Scientist: The target is an RNase III domain-containing protein from the leotiomyceta fungi. The site combines several helices with the C-terminal tail, and the binder is a nanobody, numbered sequentially along its chain.

Target: MPSLYSPKDEALRFIQVLTGYAPNNPSLIWEALQVAGNGNTPGNKDGNKDLALVGDAILSLHVIIEGRQRHQCRERINKVESSLGANSSLARKGFKLGLESYIQGNQSQRGEISDRTMATTVEAIIGAIFVDSGCDYSVLPDVMARLGLGWPQ

Starting nanobody: QVQLQESGGGLVQPGGSLRLSCAASGFTFSDALMYWVRQAPEKGLEWVSTIDSDDPRKYYKDSVKGRFTVSRDNAKNTLYLQMNSLKPEDAAQYYCARLSPDLANWLYRGQGTQVTVSS

Modelled complex:
């Protein structure tokens, strides 16, 4: 029986409301939620790690551009980028955003998502949006701000 | 149970100001990432502002940046939105919000407070 409330559909709706981004290919957003080796995506044993690599680069770029626009010195920009991009910082944001409930893990029955897994997932969501948009940077500032990521305002 | 109650809305002229408040209970407010969202007639919910708890970082939709200021008082479990230089497009029902792990209802919010901007 098809349902509008399948776990996948609810996760995709959650990410769309969270980020404000309507995906052209929802499968990219779903890929962003997949922990490596979870068996949910045939032919993709690395899960969301490729998207996370994209997202990591985009987060760094966004922080650097914002710092430059705010006339911050290079030392300050480097410090902010390192702080915001750290696994512990990204993980804290991901847990506060409630992403743990939607991550498709290969977890033990205890169910705890590691900081590394959460940070990777946050990055992968950013990466998936960038790729889905056709590498359109202009969609990202609002997304980053909604997630509480990027240069403090 | 999570409870959020917005107040402070009203009728103002363009260019006017309002200060919204949100009383929160039923969760550890001081740990929560909080949002202001709004809904205008014939539109879905629109994100307005985010404020973090541990790192008092504030984030705004571009169209309100420089005009709106979000703040929080963790001792009073209260979230605020100071709205200056109000424009007709800011007219909406305003909600404070917190994310929920509930798959069917991912966003806890109150009943909202109405902001009307007219001459």
């Amino acid at each position: 029986m098809p349902s509008l409330y399948s776990p996948k559909d609810e996760a995709l709706r959650f990410i769309q409301v969270l980020t404000g981004y309507a995906p052209n290919n929802p499968s990219l957003i779903w890929e962003a939620l997949q922990v490596a080796g979870n068996g949910n995506t045939p032919g993709n044993k690395d899960g969301n790690k490729d998207l996370a690599l994209v997202g990591d680069a985009i987060l760094s770029l966004h922080v650097i551009i914002e710092g430059r626009q705010r006339h911050q010195c290079r030392e300050r920009i480097n410090k902010v980028e390192s702080s915001l991009g750290a696994n512990s910082s990204l993980a804290r944001k991901g847990f506060k955003l409630g992403l743990e409930s939607y991550i498709q893990g290969n977890q033990s029955q205890r169910g705890e998502i590691s900081d590394r897994t959460m940070a990777t997932t946050v990055e992968a969501i950013i990466g998936a949006i960038f790729v889905d948009s056709g590498c359109d940077y202009s969609v990202l500032p609002d997304v980053m701000a909604r997630l509480g990521l990027g240069w403090p305002q | 149970q999570v409870q959020l109650q917005e107040s402070g809305g009203g009728l103002v002229q363009p260019g006017g100001s309002l200060r919204l408040s949100c009383a929160a209970s039923g969760f550890t407010f001081s740990d929560a990432l909080m949002y202001w969202v709004r809904q205008a007639p014939e539109k879905g919910l629109e994100w307005v502002s985010t404020i973090d708890s541990d790192d008092p970082r504030k984030y705004y939709k571009d169209s309100v940046k420089g005009r709106f200021t979000v703040s929080r008082d963790n001792a009073k479990n209260t979230l605020y939105l100071q709205m200056n230089s109000l424009k007709p497009e800011d007219a909406a029902q305003y909600y404070c919000a917190r994310l929920s792990p509930d798959l069917a209802n991912w966003l806890y919010r109150g009943q909202g407070t109405q902001v009307t901007v007219s001459s």

Colleague: All structures and binding effects here are computed, not measured, and may be mistaken. Initially, the binder's CDR2 meets the target's tail and basic R92, K93 and K96, while CDR3 covers a hydrophobic patch around target F14.

Scientist: Does the R57A variant show enhanced affinity over the start?

Colleague: Yes, predicted affinity is enhanced, making it the incumbent. In CDR2, arginine rests against target P152 but sits near the target's positive K93. Alanine keeps the proline contact and presumably relieves that repulsion. Binder L33 also gains contact with target L97.

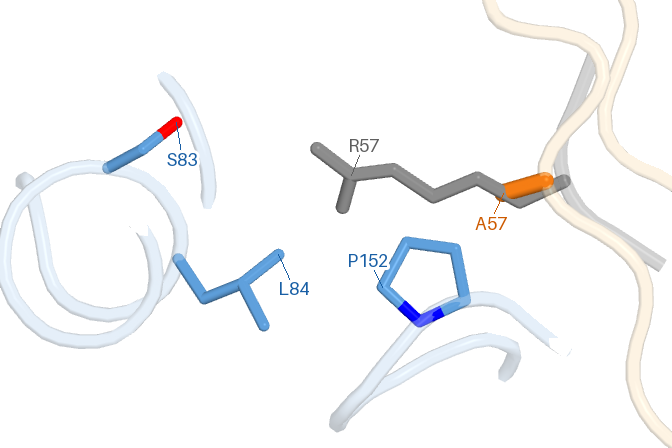
R57A near target S83, L84 and P152, with the old side chain gray, the new one orange and target residues blue. Each close-up shows one of several predicted models, with close polar atoms joined by dashes; the discussion ignores those that don't recur across predictions.

Scientist: Does K58T favour binding or disfavour it?

Colleague: Neither, the prediction suggests, so lysine stays. Both residues make a backbone-to-backbone hydrogen bond from CDR2 to target Q153, which may explain the indifference to the side chain.

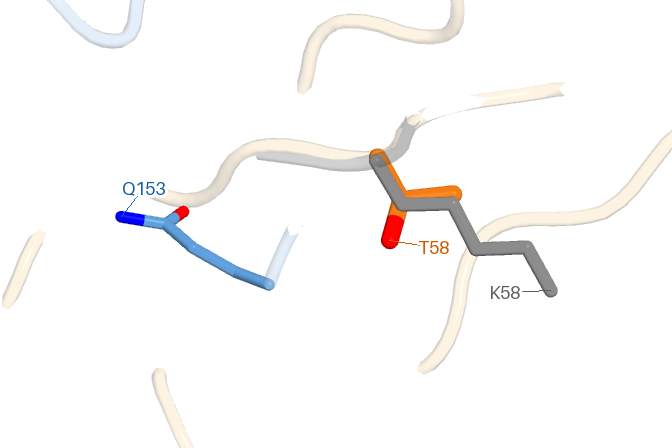
K58T beside target Q153.

Scientist: What happens to binding when the binder carries W106P?

Colleague: Predicted binding stays about level, and the incumbent stands. In CDR3, tryptophan touches target V17, while proline touches both F14 and V17, without evident benefit.

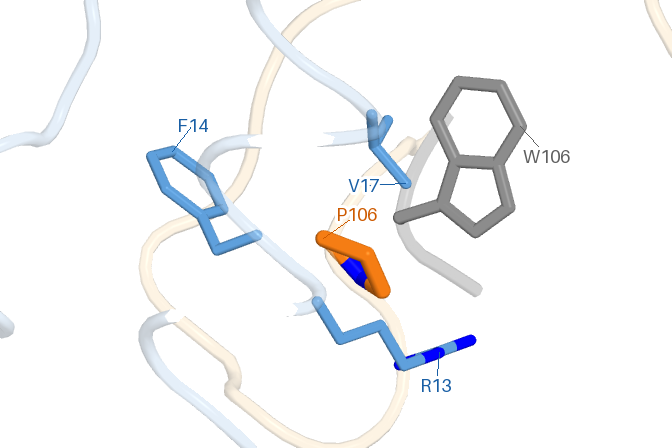
W106P with target R13, F14 and V17.

Scientist: Is W106L a neutral change?

Colleague: Yes, neutral as modelled, and it is not kept. Leucine also reaches target F14 and V17, while binder L33 loses contact with target K96 and L97. This spot seems to accept several nonpolar shapes.

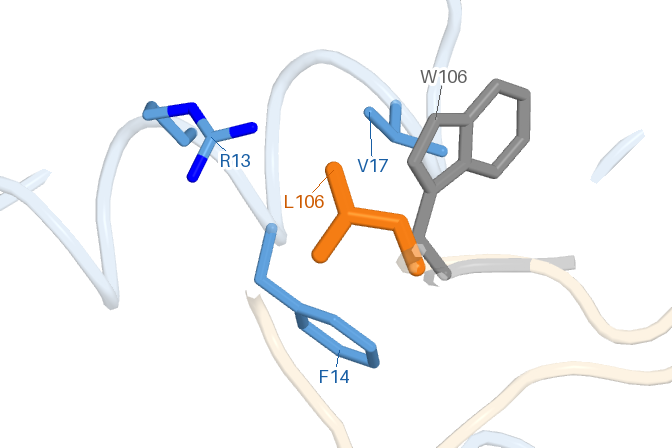
W106L with target R13, F14 and V17.

Scientist: Does Y59R confer improved recognition of the target?

Colleague: No, predicted recognition worsens greatly, so tyrosine stays. This CDR2 ring lies against target A145, G148, L149 and P152, and hydrogen-bonds to the backbone of G148 and G150. Arginine yields no reliable bound arrangement, perhaps because a flexible, charged chain cannot reproduce that fit.

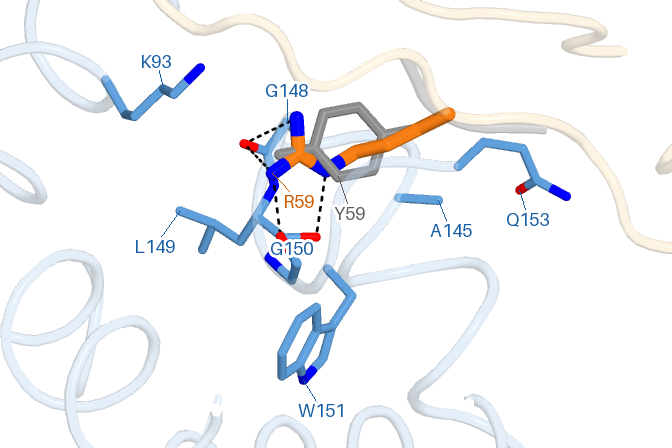
Y59R with target A145, G148, L149 and G150.

Scientist: Quick sanity check on L103D: gain, loss, or wash?

Colleague: A predicted gain, and it joins R57A in the incumbent. The CDR3 leucine touches target E10 and Y102, whereas aspartate has no lasting target contact. Binder framework residue W47 picks up target D142. Aspartate may be more comfortable facing water, but the contacts do not really explain the gain.

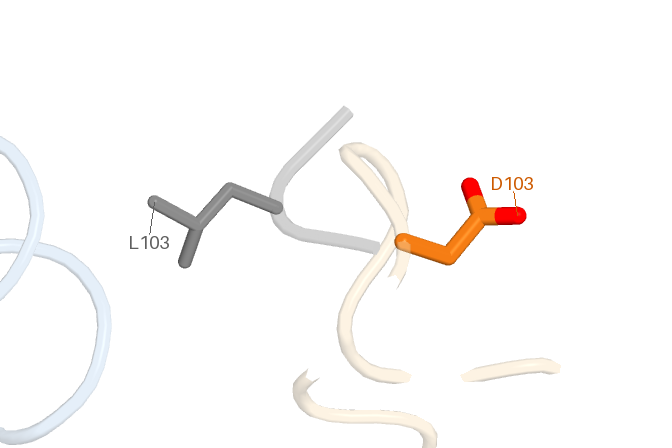
L103D, with the old binder overlaid on the new pose and no target residue near enough to draw.

Scientist: On this incumbent, does K58T enhance affinity?

Colleague: No, computed affinity is again comparable. The backbone bond to target Q153 persists with either side chain, and lysine remains.

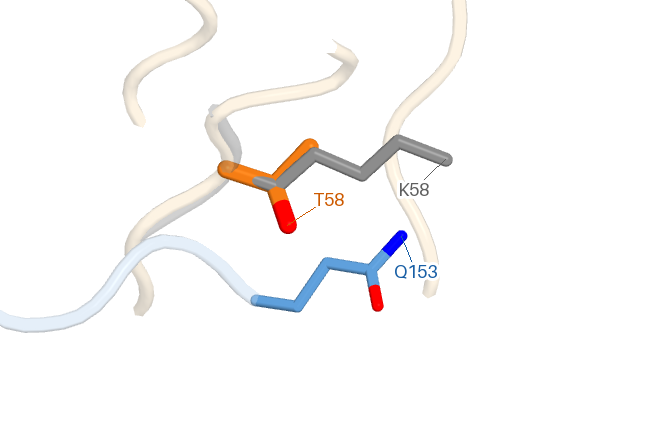
K58T next to target Q153.

Scientist: Does T50E favour binding or disfavour it?

Colleague: It strongly disfavours predicted binding and is dropped. The CDR2 threonine hydrogen-bonds to the backbone of target R146, while the glutamate variant cannot be placed with confidence. A longer, charged side chain probably fits poorly so close to the target's main chain.

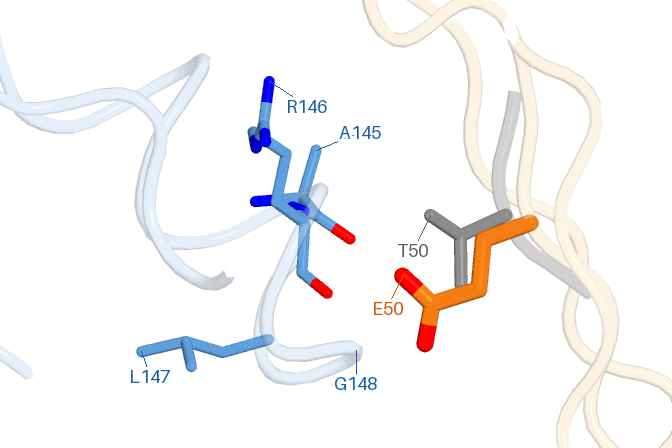
T50E with target A145, R146, L147 and G148.

Scientist: What happens with W106P now that the binder carries D103?

Colleague: Binding is predicted to improve, and proline is carried forward. Here tryptophan leans on target R13 and F14 and hydrogen-bonds to Y102, whereas proline sits against F14 and V17. Binder L99 now reaches target F14, and binder D102 gains hydrogen bonds to target S101 and, through its own backbone, target Y102. Proline may help CDR3 settle, but apparently only with D103, the sole difference from the earlier round.

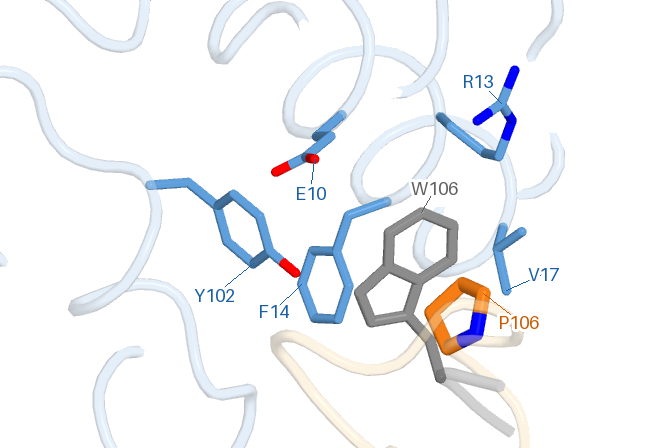
W106P with target R13, F14, V17 and Y102.

Scientist: Is Y59N neutral as far as binding goes?

Colleague: No, it is predicted to be highly detrimental. Of tyrosine's contacts, asparagine keeps only target A145. Binder T50 and K58 lose their hydrogen bonds, and binder L33 leaves target K96. A new bond from binder Y35 to the target's R146 backbone does not compensate. Asparagine seems too small to span the tail, and the incumbent holds.

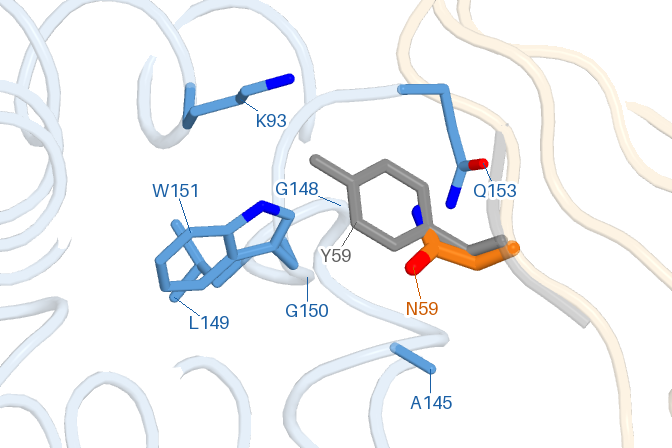
Y59N with target A145, G148, G150 and Q153.

Scientist: Does P101F improve recognition?

Colleague: No, modelled recognition worsens sharply, so proline stays. In CDR3 it contacts target F14, G98 and Y102, and phenylalanine trades Y102 for L97. Binder D102 loses both hydrogen bonds, binder L99 loses target F14, and binder D103 approaches the similarly negative target E10. The bulky ring probably rearranges the loop.

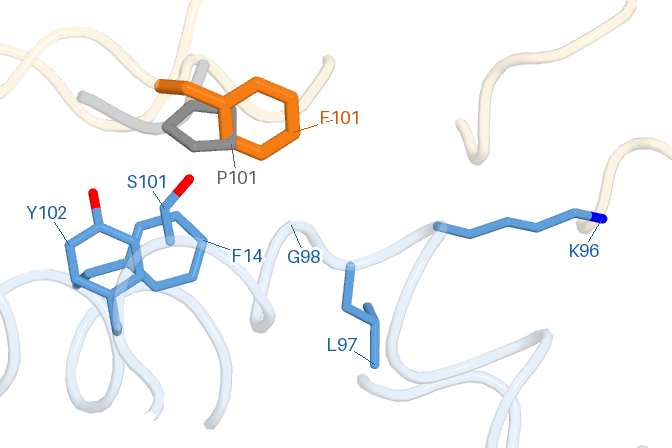
P101F with target F14, L97, G98 and Y102.

Scientist: And P106V: gain, loss, or wash?

Colleague: A predicted loss, leaving the incumbent in place. Valine retains target F14 and V17, but binder L99 slips off F14. That suggests proline contributes through loop shape as well as direct contact.

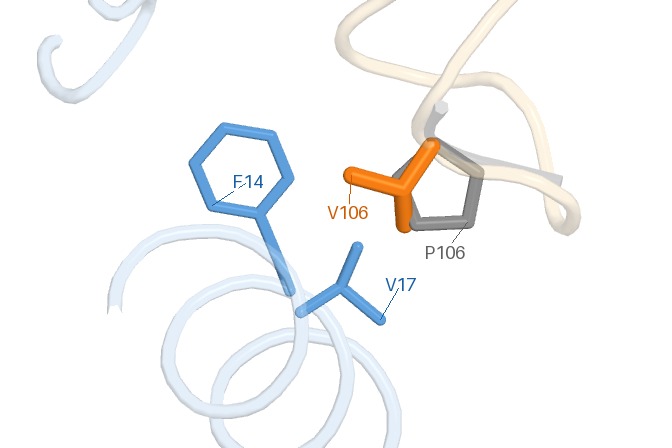
P106V beside target F14 and V17.

Scientist: Does the Y35D variant show enhanced affinity over the incumbent?

Colleague: No, expected affinity is greatly diminished, and the change is discarded. This CDR1 tyrosine only grazes target L18, L97 and R146, and aspartate makes no stable contact. Yet binder T50 loses its bond to target R146, and binder Y59 and Y60 both let go of target Q153. The ring may support neighbouring residues in a way a small, charged group cannot.

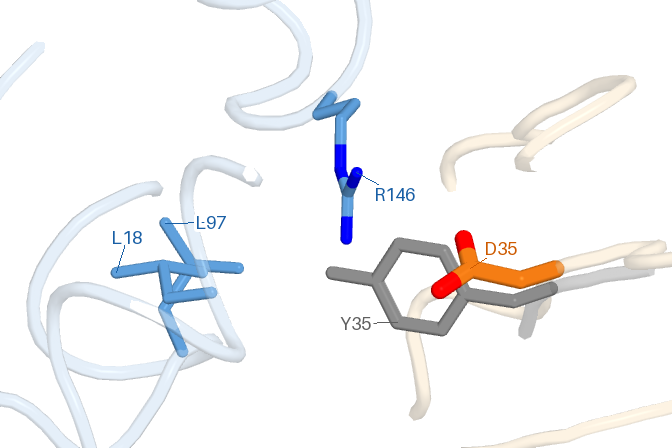
Y35D with target L18, L97 and R146.

Scientist: Does Y35F favour binding or disfavour it?

Colleague: Neither, by the prediction, so tyrosine remains. Phenylalanine just brushes target R146. Taken with the aspartate result, this suggests the ring matters more than its hydroxyl.

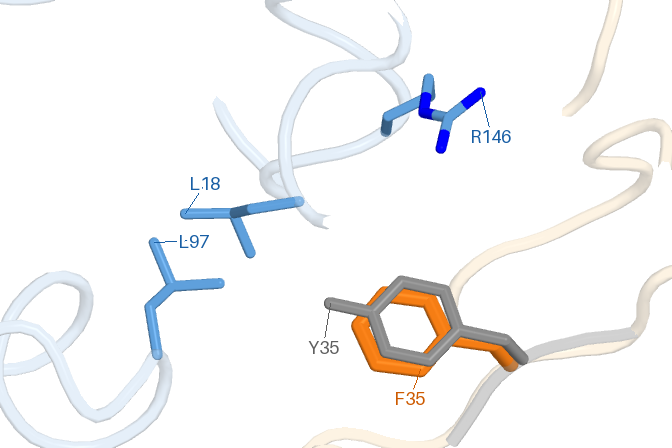
Y35F with target L18, L97 and R146.

Scientist: What happens to binding with the reversal A57R?

Colleague: Predicted binding deteriorates, and alanine is retained. Both touch target P152, but with arginine, binder D52 loses its salt bridge to target R92. As in the first round, positive charge seems unwelcome near this basic patch.

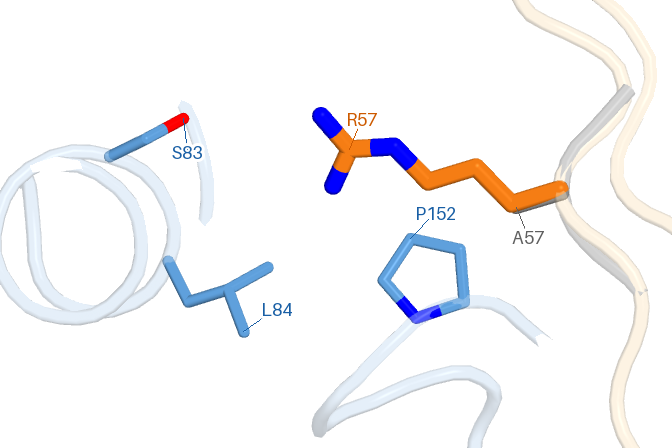
A57R near target S83, L84 and P152.

Scientist: Is Y59Q a neutral change?

Colleague: No, it is computed to be detrimental, though less so than arginine or asparagine. Glutamine touches target A145, G148 and G150, and bonds to the W151 backbone instead of the glycines. Binder T50 shifts its bond to target A145 as binder Y35 takes over R146, while binder K58 loses target Q153 and binder L33 loses target K96. Partial coverage of the tail may soften the loss, but tyrosine stays.

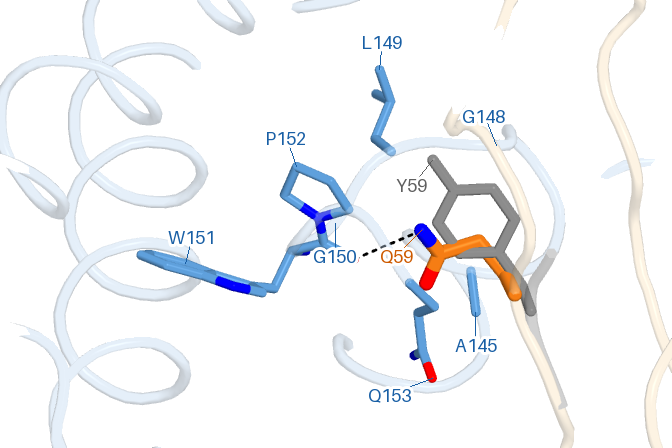
Y59Q with target A145, G148, G150 and W151.

Scientist: Does L33D confer improved recognition?

Colleague: No, predicted recognition is far worse, so leucine is kept. From CDR1 it rests on target K96 and L97. Aspartate forms a salt bridge with K96 but gives up L97. Binder Y59 also loses target L149 and Q153, and binder Y60 loses its bond to Q153. An extra charge pair apparently cannot replace the hydrophobic fit.

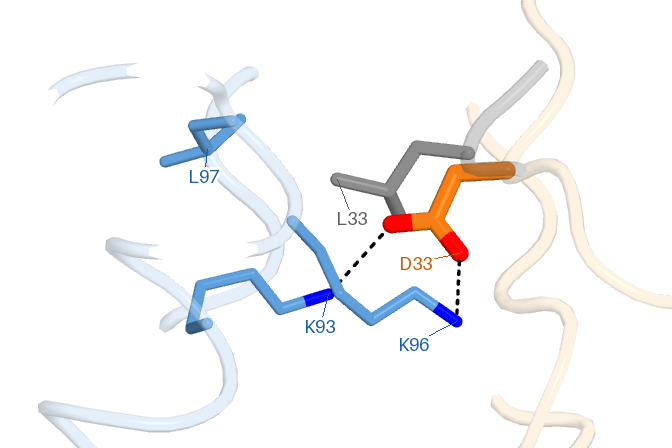
L33D with target K93, K96 and L97.

Scientist: Which design ranks best overall?

Colleague: R57A/L103D/W106P, which is predicted to bind far better than the start and has a confidently modelled interface.

Its sequence: QVQLQESGGGLVQPGGSLRLSCAASGFTFSDALMYWVRQAPEKGLEWVSTIDSDDPAKYYKDSVKGRFTVSRDNAKNTLYLQMNSLKPEDAAQYYCARLSPDDANPLYRGQGTQVTVSS

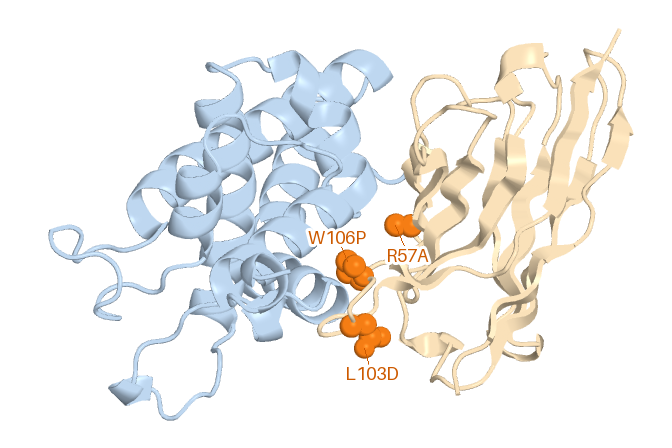
The final complex, with the target pale blue, the binder pale orange and the side chains changed by R57A/L103D/W106P as orange spheres.

Scientist: So what does this target want from a binder?

Colleague: The predictions favour acidic binder residues, D52 and D54, facing target R92, K93 and K96, with a small, uncharged residue nearby at binder position 57. Along the target's last helix and tail, they favour binder Y59 and T50 bonding to the main chain, supported by W47 packing and backbone bonds from positions 58 and 60.

The target's hydrophobic surface of F14, V17, L18 and L97 suits the binder's nonpolar L33, L99, P101 and P106, with binder D102 hydrogen-bonding alongside. Aspartate is preferred to leucine at binder position 103, and P106 shows its advantage only in that setting. Binder position 35 accepts tyrosine or phenylalanine.

In the binder, the predictions argue against acids at 33, 35 or 50, arginine at 57, phenylalanine at 101, valine at 106, and trading the ring at 59 for a flexible polar side chain.